# Interface mutations in a minibinder against a DUF465 domain protein

The binder covered one face of a long helix in a DUF465 domain-containing protein from Pseudomonadota, along with the following loop and the edge of a second helix. This surface ran from an acidic stretch, through a patch of alanines and leucines, to a charged loop. All structures and binding outcomes described here were predicted computationally, not measured.

Target sequence: MFEDKNEMIRQELHDMELEHRALDSAVHALGKDAHADQLQIQRLKKRKLELKDRINRLQSKLIPDLDA

Starting binder, 87 residues: HPPTEEEKQRRIVKVMLGGIADYREVRRLARKYPTREVRARWRGVARRAEQVIEAKNDADLAERRLRKFQRAAERAFRAVERAAAQQ

Each candidate was made from, and compared with, the best binder so far, called the template.

## Met16Trp

Met16, in the binder's first helix, rested against target Ser25. With tryptophan there, the model rated binding far less likely. No reliable complex emerged, perhaps because the rigid indole was too bulky so near the target helix.

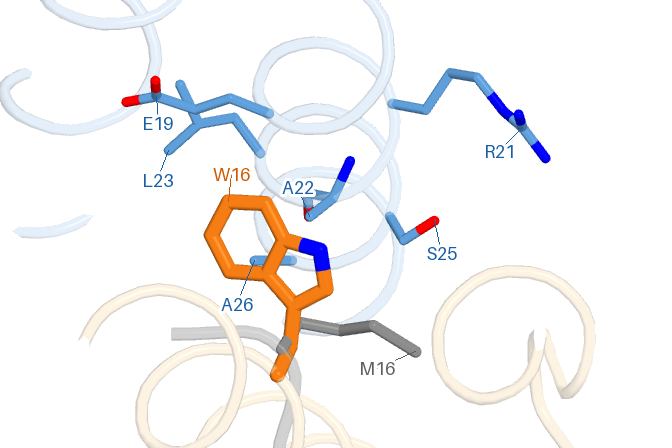
Met16Trp overlaid on the template's pose near target Ala22, Ser25 and Ala26, with the old side chain gray, the new one orange and target residues blue. Only one of the repeated predictions is pictured each time, with dashes for its possible hydrogen bonds; the text goes by what most predictions agree on, which may be fewer bonds.

## Gln9Tyr and Tyr23Arg

In the first helix, Gln9 touched target Ala29 and Lys32, while Tyr23 met target Leu18 and hydrogen-bonded to Asp15. The candidate was predicted to be much less likely to bind. Its placement was uncertain, and neither mutation could be blamed individually.

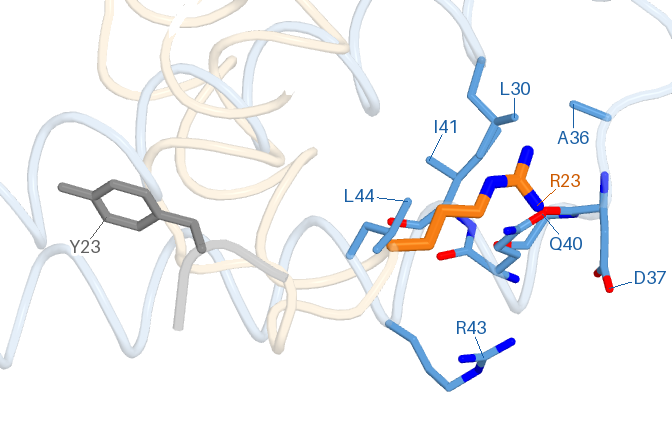
Tyr23Arg overlaid on the template's pose, with target Leu30, Gln40 and Leu44 drawn.

## Arg10Ile and Leu17Tyr

On the same helix, Arg10 formed a salt bridge with target Asp33, and Leu17 contacted target Ala26 and Leu44. Modelled binding became far less likely, with no dependable arrangement of the chains. Losing the charge pair or crowding the nonpolar patch could have been responsible.

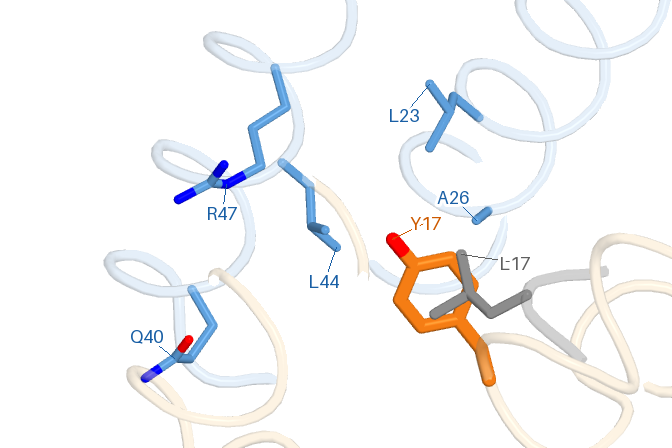
Leu17Tyr with target Leu23, Ala26 and Leu44.

## Arg27Ile and Arg31Asp

Late in the first helix, Arg27 lay against target Asp15, and Arg31 formed salt bridges with target Glu12 and Asp15. By the model, this candidate was less likely to bind. Its contacts were unresolved, but removing two positive charges and adding a negative one probably suited the acidic stretch poorly.

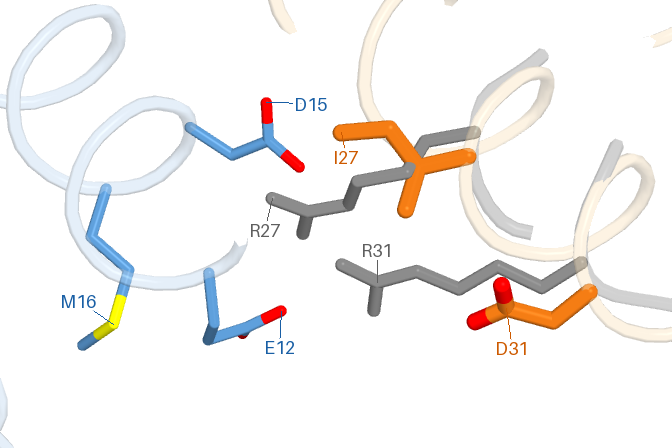
Arg27Ile and Arg31Asp overlaid on the template's pose near target Glu12, Asp15 and Met16.

## Tyr23Leu and Ala84Lys

Binder Tyr23 contacted target Asp15 and Leu18, whereas Ala84, in the third helix, had no lasting partner. The pair made binding far more likely in the model, and this candidate became the template. Binder Leu23 kept both neighbors without the hydrogen bond, and Lys84 stayed off the interface. Binder Arg27 gained contact with target Glu12, as did Arg39 and Trp42 with target Met8. The smaller leucine may have let the helices settle together, although its effect was not isolated.

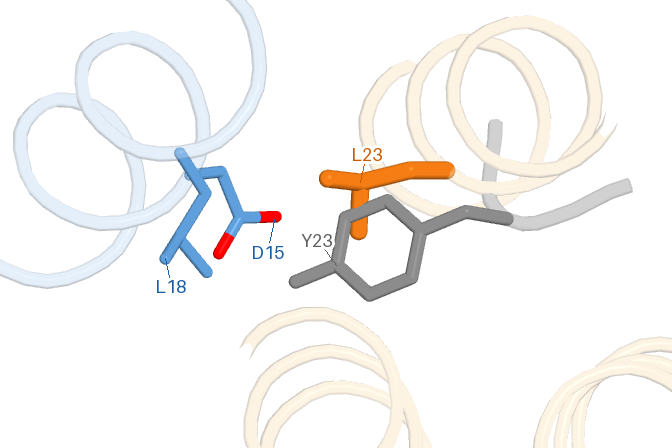
Tyr23Leu with target Asp15 and Leu18.

## Ile20Pro

Ile20, midway along the first helix, sat against target Glu19, Ala22 and Leu23. Proline left the candidate far less likely to bind, according to the model, which could not place it reliably. Lacking a backbone amide hydrogen, proline probably disturbed the helix while also removing nonpolar contact.

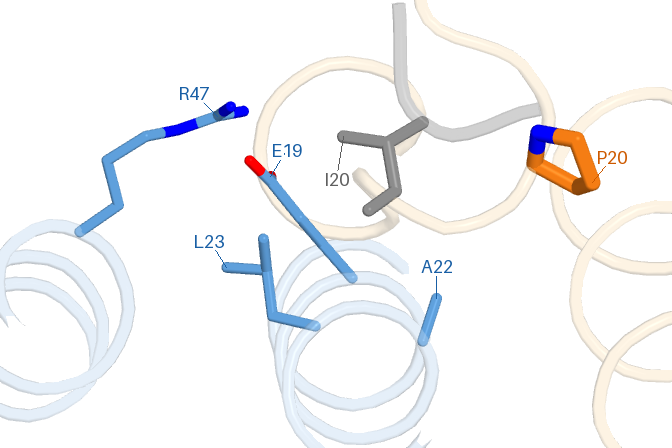
Ile20Pro overlaid on the template's pose near target Glu19, Ala22 and Leu23.

## Trp42Arg

From the second helix, Trp42 covered target Met8, Gln11, Glu12 and Asp15, hydrogen-bonding to the last. The predicted likelihood of binding fell sharply, and no trustworthy complex formed. Even beside acidic residues, a positive charge apparently could not replace the broad ring.

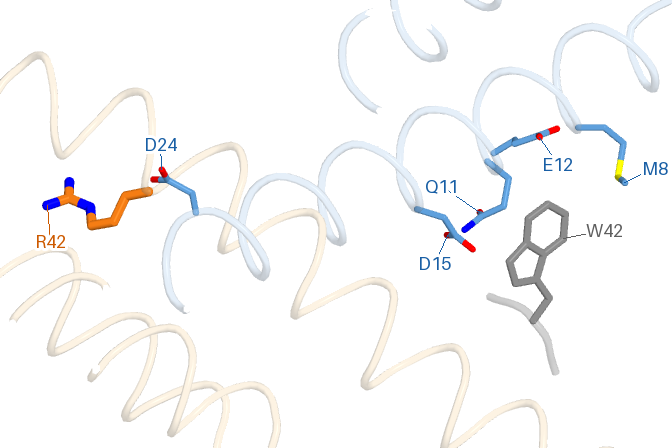
Trp42Arg overlaid on the template's pose near target Met8, Gln11, Glu12 and Asp15.

## Glu6Gln

Glu6, early in the first helix, held its negative charge near target Asp33. The glutamine candidate was much more likely to bind, by the model, and became the template. Gln6 only grazed target Asp33 and His35, so relief of repulsion was the likely benefit. Elsewhere, binder Ile12 met target Ala29, binder Leu23 reached target Glu19, and binder Arg27 formed a salt bridge with target Asp15.

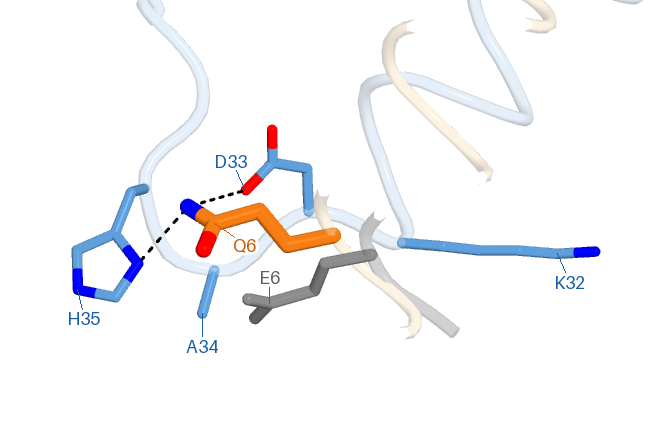
Glu6Gln with target Asp33 and His35.

## Arg10Trp

Binder Arg10 still paired with target Asp33. The model judged the tryptophan candidate far less likely to bind and left its position uncertain. A large neutral ring could not keep the salt bridge and may also have crowded the target loop.

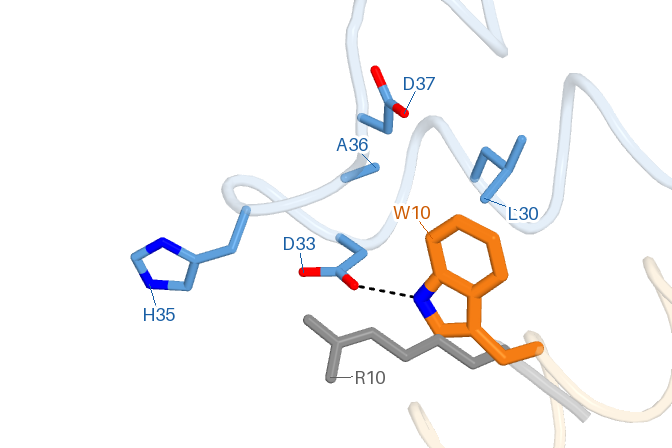
Arg10Trp with target Leu30, Asp33 and His35.

## Gln6Ala

Binder Gln6 lightly brushed target Asp33 and His35. Shortening it made predicted binding much less likely. Ala6 had no stable partner, binder Leu23 lost target Glu19, and binder Lys56 lost target Ser25. Neutrality alone thus seemed insufficient, though glutamine's faint contacts did not explain so large a difference.

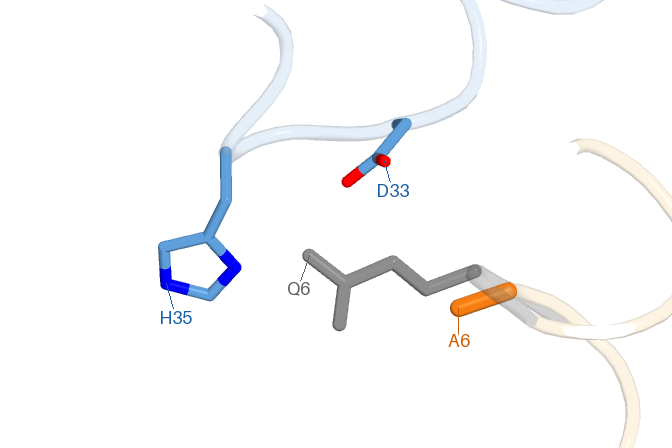
Gln6Ala with target Asp33 and His35.

## Asp22Ile and Pro34Trp

Asp22, in the first helix, had no persistent target contact, while Pro34, in the following loop, touched target Met8. The computed result was a candidate more likely to bind, and both mutations entered the template. Trp34 reached target Glu7 as well as Met8, while binder Arg39 and Trp42 lost contact with Met8. Ile22 remained off the interface. Either wider loop coverage or a steadier helix without aspartate might have contributed.

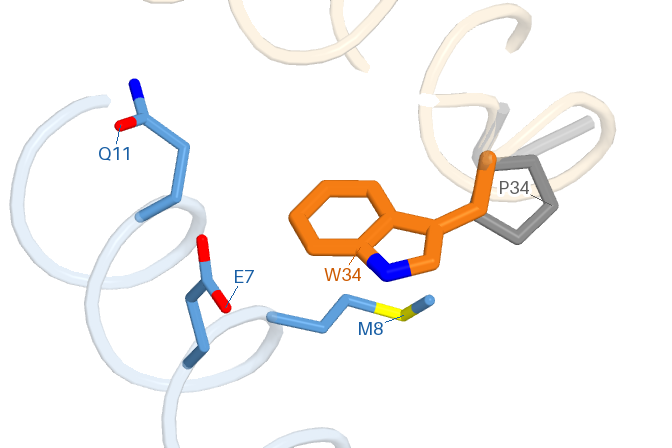
Pro34Trp with target Glu7, Met8 and Gln11.

## Val13Ala and Trp42Arg

Val13, in the first helix, touched target Ala29 and Leu30, and binder Trp42 lay across target Gln11, Glu12 and Asp15. Binding was far less likely in the prediction, which gave no credible complex. Trp42Arg had already been damaging alone, so the cost of trimming valine remained unknown.

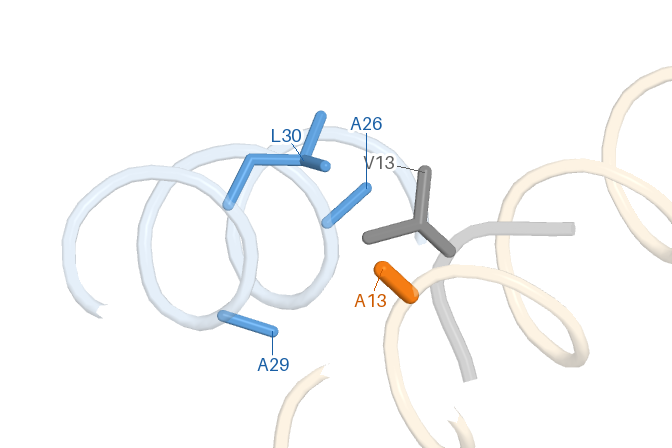
Val13Ala with target Ala26, Ala29 and Leu30.

## Ile53Tyr

Ile53, in the second helix, nestled against target Leu18, Arg21 and Ala22. Tyrosine lowered the modelled likelihood of binding. It kept Leu18 and Ala22 but lost Arg21. Binder Arg31 gained target Met8, but binder Ile12, Leu17 and Leu23 lost target Ala29, Leu44 and Glu19, respectively. The larger ring may have shifted the neighboring first helix.

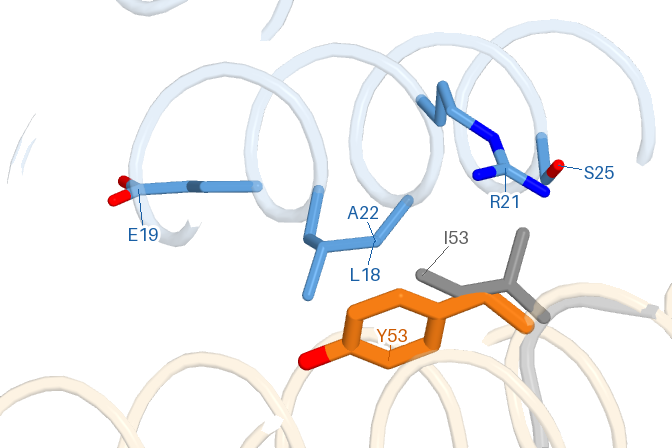
Ile53Tyr with target Leu18, Arg21 and Ala22.

## Asn57Asp

Asn57, in the loop after the second helix, made glancing contact with target Lys32. The model found the candidate about as likely to bind, and the template was retained. Asp57 had no steady partner. Binder Gln6 hydrogen-bonded to target Asp33 as Arg10 lost its salt bridge there, and binder Arg39 paired with target Asp4. These changes may have offset one another.

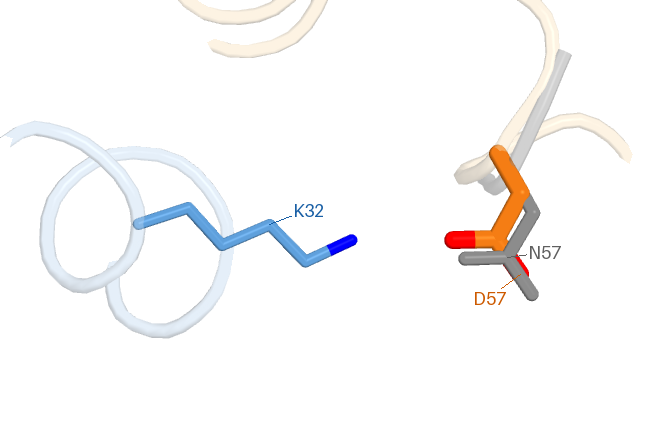
Asn57Asp with target Lys32.

## Trp34Pro and Ala59Pro

Binder Trp34 touched target Glu7 and Met8, while Ala59, in the third helix, lay outside the interface. The predicted chance of binding was essentially unchanged, so neither mutation was kept. Pro34 retained Met8, and Pro59 made no lasting contact. Binder Arg39 traded its salt bridge with target Glu7 for contact with Met8 and a backbone hydrogen bond to Gln11. Tryptophan therefore appeared dispensable here.

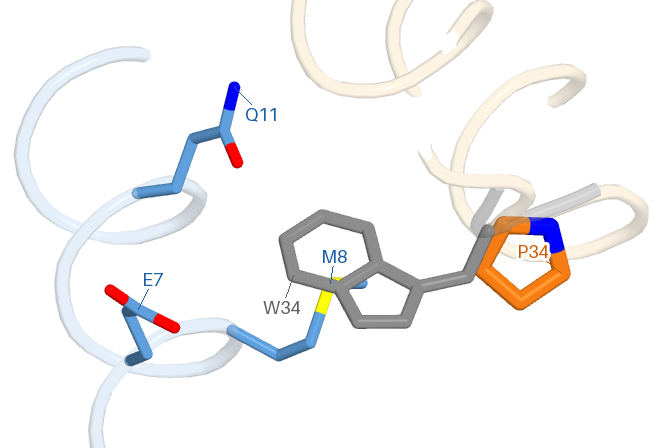
Trp34Pro with target Glu7, Met8 and Gln11.

## Met16Leu and Trp34Val

Binder Met16 contacted target Ala22 and Ser25, and Trp34 contacted target Glu7 and Met8. By the model, binding was about equally likely, and the template stood. Leu16 added target Ala26, while Val34 kept only Met8. Binder Arg39 and Arg43 engaged target Gln11, but Ile12 lost target Ala29 and Arg27 lost target Glu12. Leucine probably fitted because it is close to methionine in size.

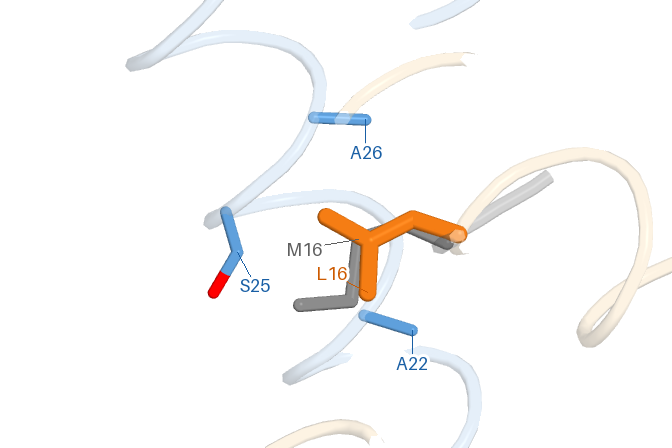
Met16Leu with target Ala22, Ser25 and Ala26.

## The resulting design and the target's preferences

The best design carried Glu6Gln, Asp22Ile, Tyr23Leu, Pro34Trp and Ala84Lys, and was predicted to be far more likely to bind than the starting binder.

Final sequence: HPPTEQEKQRRIVKVMLGGIAILREVRRLARKYWTREVRARWRGVARRAEQVIEAKNDADLAERRLRKFQRAAERAFRAVERAKAQQ

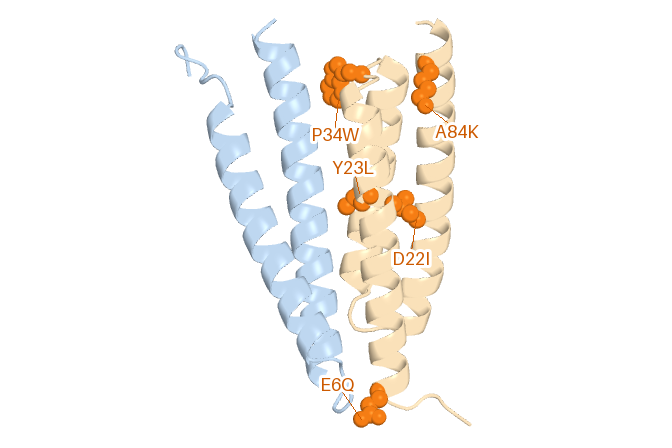
The final complex, with the target pale blue, the binder pale orange and side chains that differ from the start as orange spheres.

The predictions favored moderately sized nonpolar side chains at binder positions 13, 16, 17, 20, 23 and 53, over the target's alanine and leucine patch, although only 16, 20 and 53 were tested singly. At the acidic stretch, they favored binder Trp42 beside Arg27 and Arg31. Near target Asp33, they favored arginine at binder position 10 and glutamine, over glutamate or alanine, at position 6. Binder loop positions 34 and 57 appeared tolerant. The model's results argued against large aromatics at binder positions 10, 16 and 53, proline in the middle of the first helix, arginine in place of Trp42, and negative charges facing the target's acidic residues.